Scientist: The target is a DUF86 domain-containing protein from an Asgard group archaeon.

Target sequence: MQREYKLYLEDILASISKISKYIDVMSFEEFSTHSLVQDAVVRNLGIIGEASRNIPDKIREMKENIDWRKMTRLRDIITTTNFTTNLDIVWEIISDRIPELEKAVKEILNHIDN

Starting nanobody, numbered sequentially along the chain: EVQLVESGGGVVQPGGSLRLSCVASRIDFSKHSFAWYRQTPGNQRDWLATILSSGRIDYADSVKGRFTVSRDNAKNTVYLQMNSLRPEDTALYYCRDLRDIYWGQGTLVTVSS

Co-folded model of the target and the binder:
Amino acid sequence: MQREYKLYLEDILASISKISKYIDVMSFEEFSTHSLVQDAVVRNLGIIGEASRNIPDKIREMKENIDWRKMTRLRDIITTTNFTTNLDIVWEIISDRIPELEKAVKEILNHIDN
Amino acid sequence: EVQLVESGGGVVQPGGSLRLSCVASRIDFSKHSFAWYRQTPGNQRDWLATILSSGRIDYADSVKGRFTVSRDNAKNTVYLQMNSLRPEDTALYYCRDLRDIYWGQGTLVTVSS
Repeated sequence: MQREYKLYLEDILASISKISKYIDVMSFEEFSTHSLVQDAVVRNLGIIGEASRNIPDKIREMKENIDWRKMTRLRDIITTTNFTTNLDIVWEIISDRIPELEKAVKEILNHIDN
Repeated sequence: EVQLVESGGGVVQPGGSLRLSCVASRIDFSKHSFAWYRQTPGNQRDWLATILSSGRIDYADSVKGRFTVSRDNAKNTVYLQMNSLRPEDTALYYCRDLRDIYWGQGTLVTVSS
């Protein structure tokens, strides 16, 4: 039971790694004109959102600096509003929020494995 | 609720300079990211610059080299320094909080001879 959420944490890290590879060294302006990369990033943010829903509240509470409510709703935030006017929001998420999530998830996984 | 107040707009001659300010309140400013946009009547808002909480800065090619974005976390303020202004820079300038997804009210810049 407690160890089942480990797979969801690992899914989050895998999707973060893919986003990092897709973005590479792009500027925001390059990102804003590259629809294939945008779609790939949005897909992986959706995977992060779904995986986040499956992490127990008790585990989420270990990392209160993470806005878990926002993480579980990433797909809704990005896809149901004016997407083109929300690319800067996607950029902020992948540039500043995702690294915080990555650090938090790695710390949780390290705690579990030890 | 976040509040953003832009100021510093006005009338300036071509080649002149202005510094816009965006004062943010009711947030933990150092953890927020901001962008500057501008809008002319009948057109979509055009992205100009982004300054992330991490310190990363990006500029649109149309303003690169002329505009500089900065932030002062102690004053809860984002700045847009605009140099070598041209008549096509005439617009309503907006500050946007990217974390709270919030637009300021805008400040008008008019560049005319």

Colleague: All structures and outcomes here come from a model's predictions, with nothing measured in an assay.

Scientist: The first round changes the binder's CDR2 with D58→K. What happens?

Colleague: It comes out far behind in the prediction. In the parent, D58 rests against the target's F28 and hydrogen-bonds to its backbone. With lysine, the model cannot place the binder reliably. A longer, positive side chain probably cannot reproduce that short-range bond.

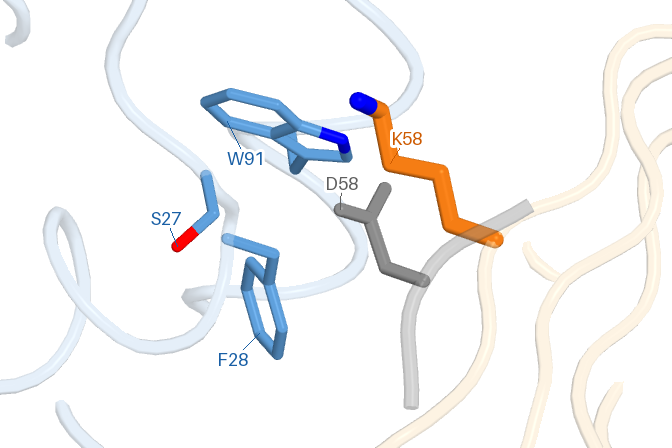
D58→K near target S27, F28 and W91, with the old side chain gray, the new one orange and target residues blue. These views use one predicted model apiece and draw its polar contacts as dashes; the text follows the consensus of the predictions, so the two can differ.

Scientist: What about L98→G, in CDR3?

Colleague: That is a large predicted loss. The binder's L98 lies against D88 and E92 on a target helix, and the glycine variant has no convincing binding pose. Removing the side chain likely leaves a gap and loosens the loop.

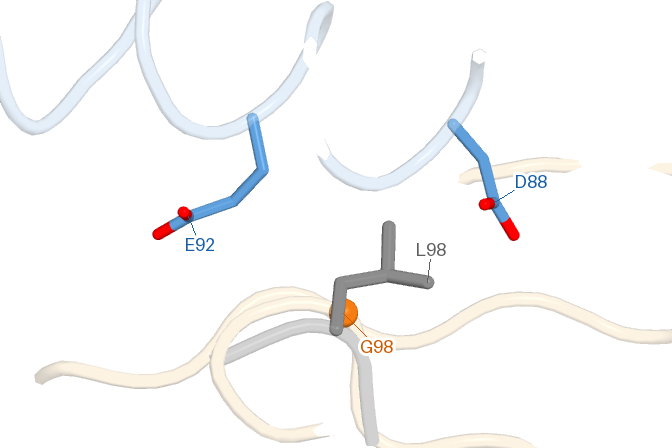
L98→G overlaid on the parent's pose, with target D88 and E92.

Scientist: And its neighbor, R99→L?

Colleague: The modelled interaction gets much weaker. The binder's R99 bonds through its backbone to target K70, but also sits near the positive target R97. Leucine would remove that repulsion and keep the backbone, yet no dependable complex emerges. These contacts don't explain the loss.

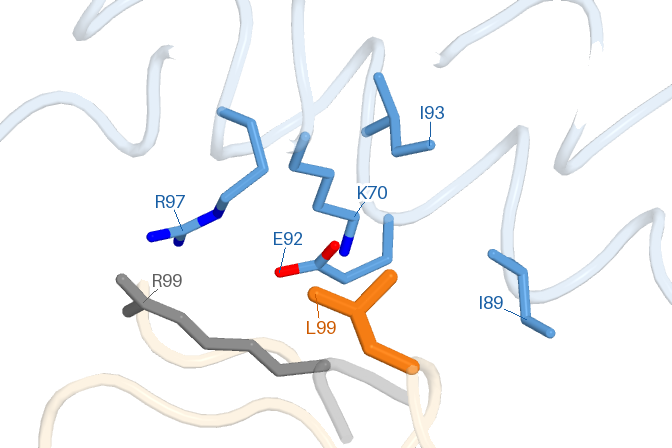
R99→L overlaid on the parent's pose, with target K70, E92 and R97.

Scientist: How does S53→E do in CDR2?

Colleague: It comes out ahead in the prediction and becomes the parent. Serine hydrogen-bonds to the target's D96 and R97. Glutamate keeps the backbone bond to D96 and forms a salt bridge with R97. It also approaches the negative D96 and E100 of the target, but the new charge pair seems to outweigh that cost.

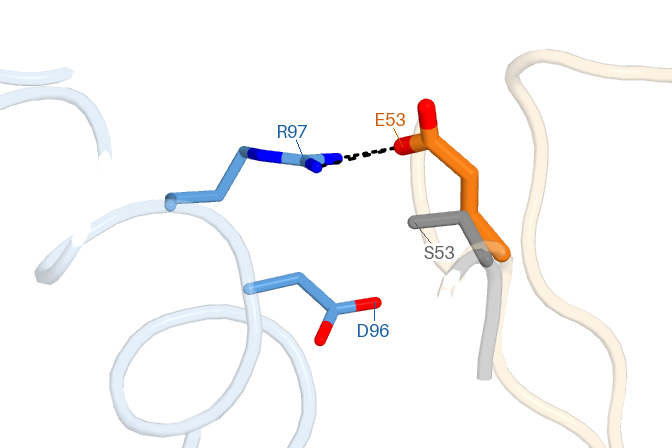
S53→E beside target D96 and R97.

Scientist: With E53 in place, what does R99→N do?

Colleague: The binder is much less likely to bind, by the model. In this parent, the only notable interaction of R99 is its proximity to the like-charged target R97. Neutral, polar asparagine still leaves the pose uncertain, so polarity alone apparently cannot replace arginine.

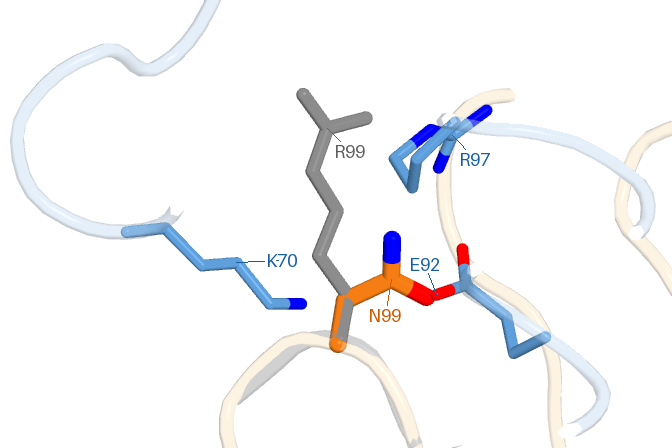
R99→N overlaid on the parent's pose, with target K70, E92 and R97.

Scientist: Suppose CDR2 takes D58→N.

Colleague: That is predicted to diminish binding sharply. The binder's D58 still touches target F28 and bonds to its backbone, and now also hydrogen-bonds to target W91. Asparagine is nearly the same size, but yields no trustworthy pose. Together with the lysine result, this suggests a need for the carboxylate, whose oxygens can both accept hydrogen bonds.

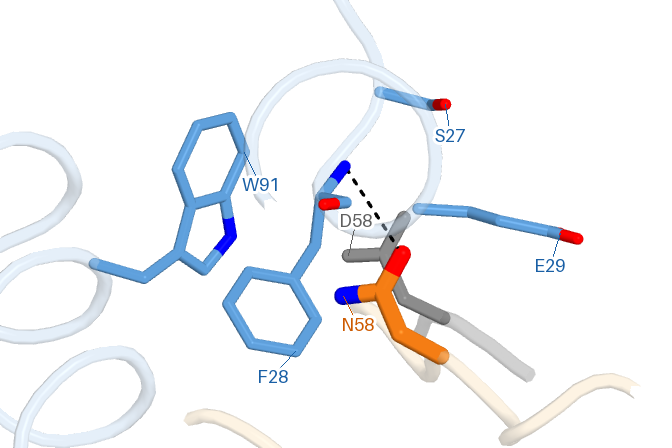
D58→N among target S27, F28, E29 and W91.

Scientist: What about R56→I in the same loop?

Colleague: It falls well behind the parent in the prediction. The binder's R56 lies against target W91 and hydrogen-bonds to the backbone of target M26. With isoleucine, the model finds no clear placement. A short, branched hydrocarbon cannot make that bond and may fit poorly against the ring.

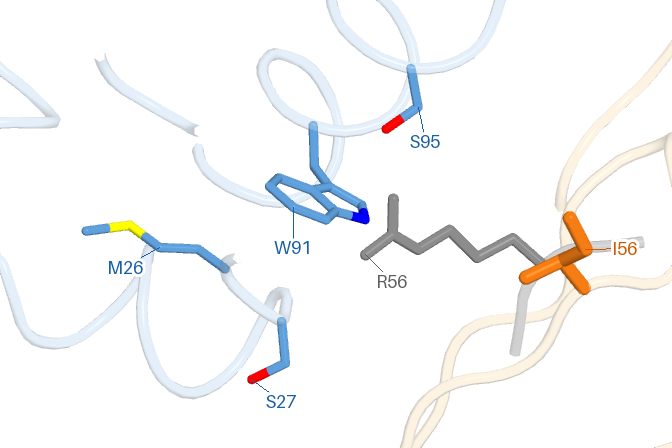
R56→I overlaid on the parent's pose, with target M26 and W91.

Scientist: And S54→R, also in CDR2?

Colleague: The prediction is about level, so the parent stays. The binder's S54 hydrogen-bonds to target D96 through both backbone and side chain. Arginine merely leans against D96, without a salt bridge, and the binder's L52 loses its contact with that residue. The serine's bonds appear dispensable.

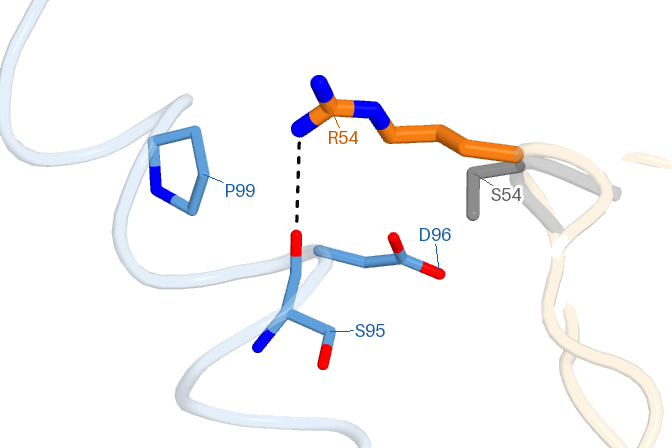
S54→R beside target S95, D96 and P99.

Scientist: Back in CDR3, how does R99→D fare?

Colleague: The predicted loss is large. Swapping arginine for aspartate might turn repulsion from target R97 into attraction, yet the model settles on no reliable complex. Hydrophobic, neutral polar and acidic replacements all lose, which suggests that arginine's reach or charge matters in a way the parent's contacts don't reveal.

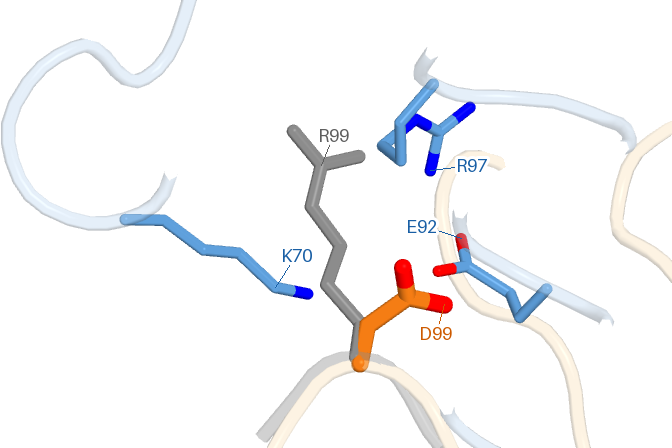
R99→D overlaid on the parent's pose, with target K70, E92 and R97.

Scientist: What does S54→A give?

Colleague: Predicted binding is essentially unchanged, and the parent is kept. Alanine gives up the serine's bonds and only grazes target D96. The binder's L52 comes away from target E92 and D96, while its S33, in CDR1, gains a hydrogen bond to D96. That new bond may compensate.

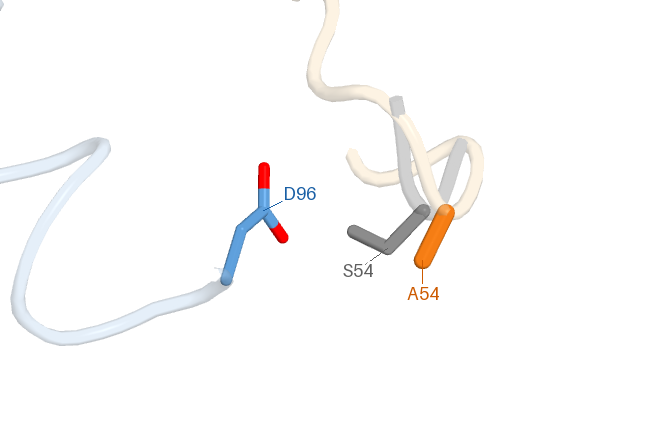
S54→A beside target D96.

Scientist: And S54→I?

Colleague: It roughly ties with the parent in the prediction and is not carried forward. Isoleucine just brushes target S95 and D96. The binder's S33 again picks up D96, L52 loses the same contacts, and E53 also loses its backbone bond to D96. Position 54 seems tolerant, accepting small, branched and charged side chains.

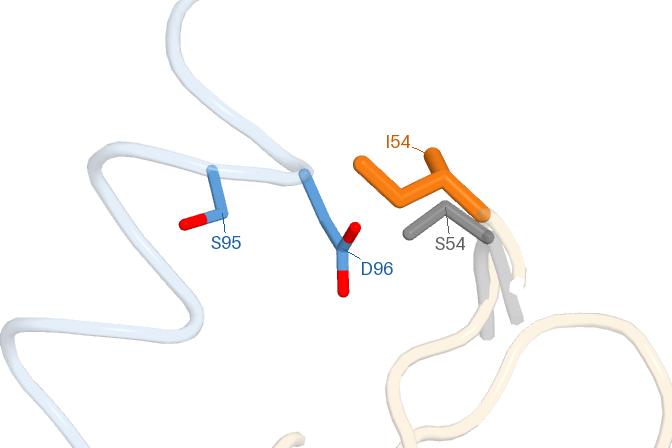
S54→I beside target S95 and D96.

Scientist: What happens with L52→K in CDR2?

Colleague: The modelled interaction weakens greatly. Leucine sits against target E92 and D96, whereas lysine forms a salt bridge with D96 and a hydrogen bond to target S95. The binder's S33 and R96 also gain bonds, to target E92 and N86 respectively.

Meanwhile, the binder's E53 and S54 lose their hydrogen bonds to D96. Those losses are tolerated with S54→I, so they are unlikely to be the whole explanation. Perhaps partly burying a charge costs more than the salt bridge returns.

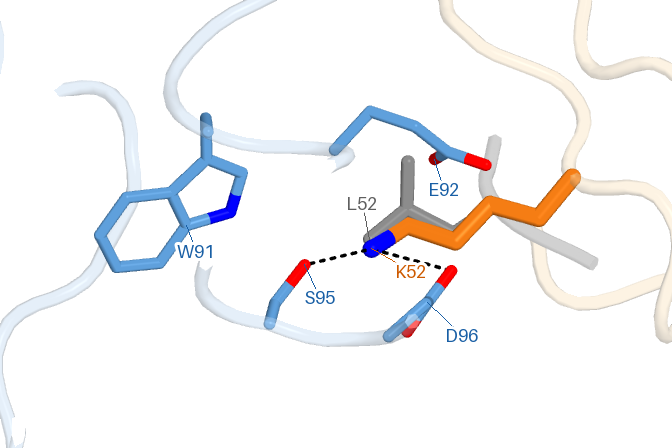
L52→K among target W91, E92, S95 and D96.

Scientist: How about R56→L?

Colleague: By the model, this variant is far less likely to bind. The arginine's bond to the target M26 backbone and its contact with target W91 give way to an uncertain pose. Leucine fares like isoleucine despite its different branching, so a hydrocarbon alone seems insufficient in this parent.

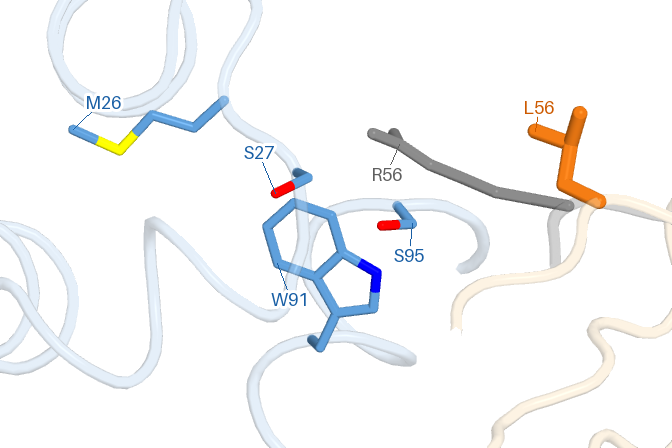
R56→L overlaid on the parent's pose, with target M26 and W91.

Scientist: What does I101→K do in CDR3?

Colleague: It brings a steep predicted loss. The binder's I101 meets the target's I89 in a hydrophobic contact, and the lysine variant cannot be placed with confidence. A charged group is probably a poor partner for that nonpolar side chain.

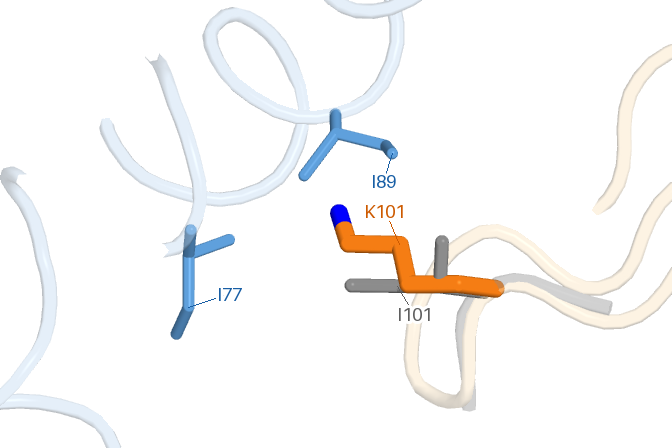
I101→K overlaid on the parent's pose, with target I77 and I89.

Scientist: And R96→E, in the binder's CDR3?

Colleague: That comes out a long way behind in the prediction. The binder's R96 forms a salt bridge with target D88, bonds to the backbone of target T85 and lies against target I89. Glutamate yields no credible pose. It would presumably repel D88, and it cannot donate a hydrogen bond as arginine does.

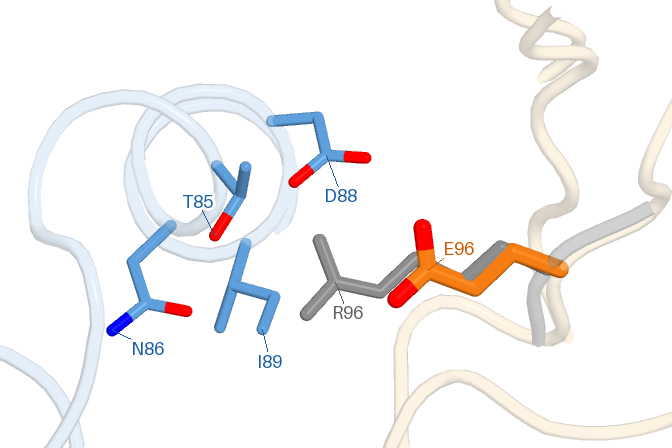
R96→E overlaid on the parent's pose, with target T85, N86, D88 and I89.

Scientist: What about L52→F in CDR2?

Colleague: This change is predicted to boost binding, and the variant becomes the parent. Leucine touches target E92 and D96, while phenylalanine spreads across W91, E92, S95 and D96. The binder's S33 now touches and hydrogen-bonds to E92, and its framework W47 gains contact with target E29.

In exchange, the binder's Y37 loses its packing against target D88, and R56 lets go of target M26 and W91. Set beside the lysine result, the gain suggests that this stretch of helix prefers a broad nonpolar surface, despite its acidic residues.

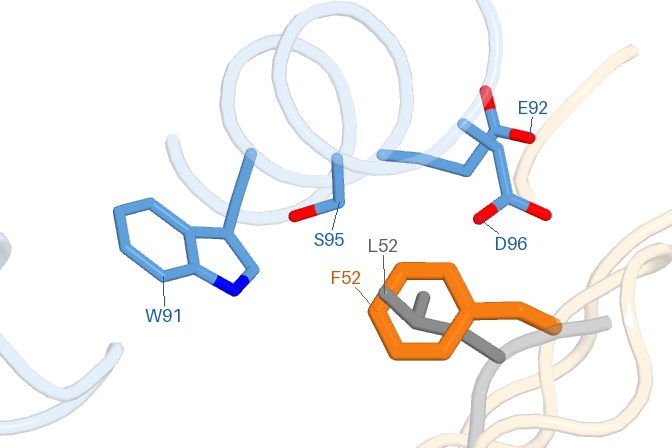
L52→F among target W91, E92, S95 and D96.

Scientist: On that parent, how does L98→R do in CDR3?

Colleague: The modelled interaction gets far weaker, so the parent stands. The binder's L98 now nestles against target D88, I89 and E92. Arginine might seem suited to those two acids, but it produces no reliable pose. Since glycine also loses heavily, the position probably needs a compact hydrophobic side chain to fill the space.

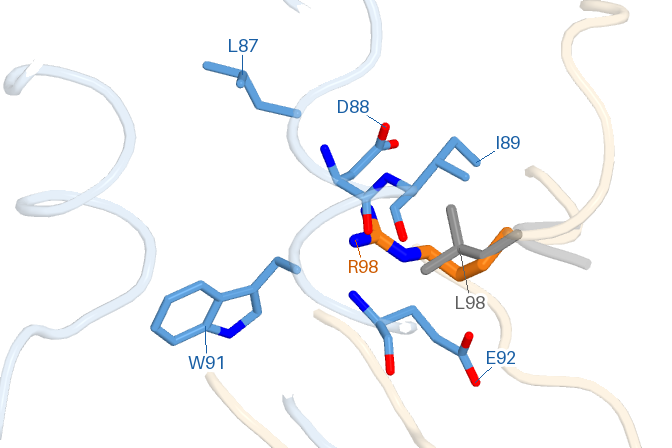
L98→R overlaid on the parent's pose, with target D88, I89, W91 and E92.

Scientist: Which design is best overall?

Colleague: The one carrying S53→E and L52→F. It comes out far ahead of the start in the prediction, with moderate confidence in its modelled interface.

Its sequence is: EVQLVESGGGVVQPGGSLRLSCVASRIDFSKHSFAWYRQTPGNQRDWLATIFESGRIDYADSVKGRFTVSRDNAKNTVYLQMNSLRPEDTALYYCRDLRDIYWGQGTLVTVSS

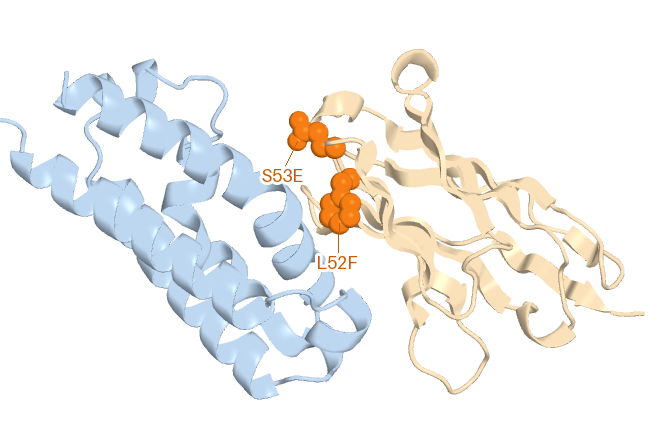
The whole final complex, with the target pale blue, the binder pale orange and the side chains that differ from the start as orange spheres.

Scientist: So what does this target want from a binder?

Colleague: The predictions favor covering the target's helical surface from D88 to R97 with nonpolar side chains and well-placed charge pairs. On the binder, that means an aromatic ring at 52 against target W91 through D96, leucine at 98, and isoleucine at 101 against target I89. The favored salt bridges join binder E53 to target R97 and binder R96 to target D88.

They also favor keeping the binder's R99, which pairs with D67 in a target loop in the final model. The binder's D58 and R56 resist the replacements tried in earlier parents, although neither makes a notable contact in the final complex. Binder S33, Y37, W47 and D61 add contacts but are untested, while position 54 is permissive.

The predictions argue against removing the side chain at 98, reversing the charge at 58, 96 or 99, and putting positive charges at 52, 98 or 101. Even with acidic target residues close by, the model prefers nonpolar side chains at 52 and 98.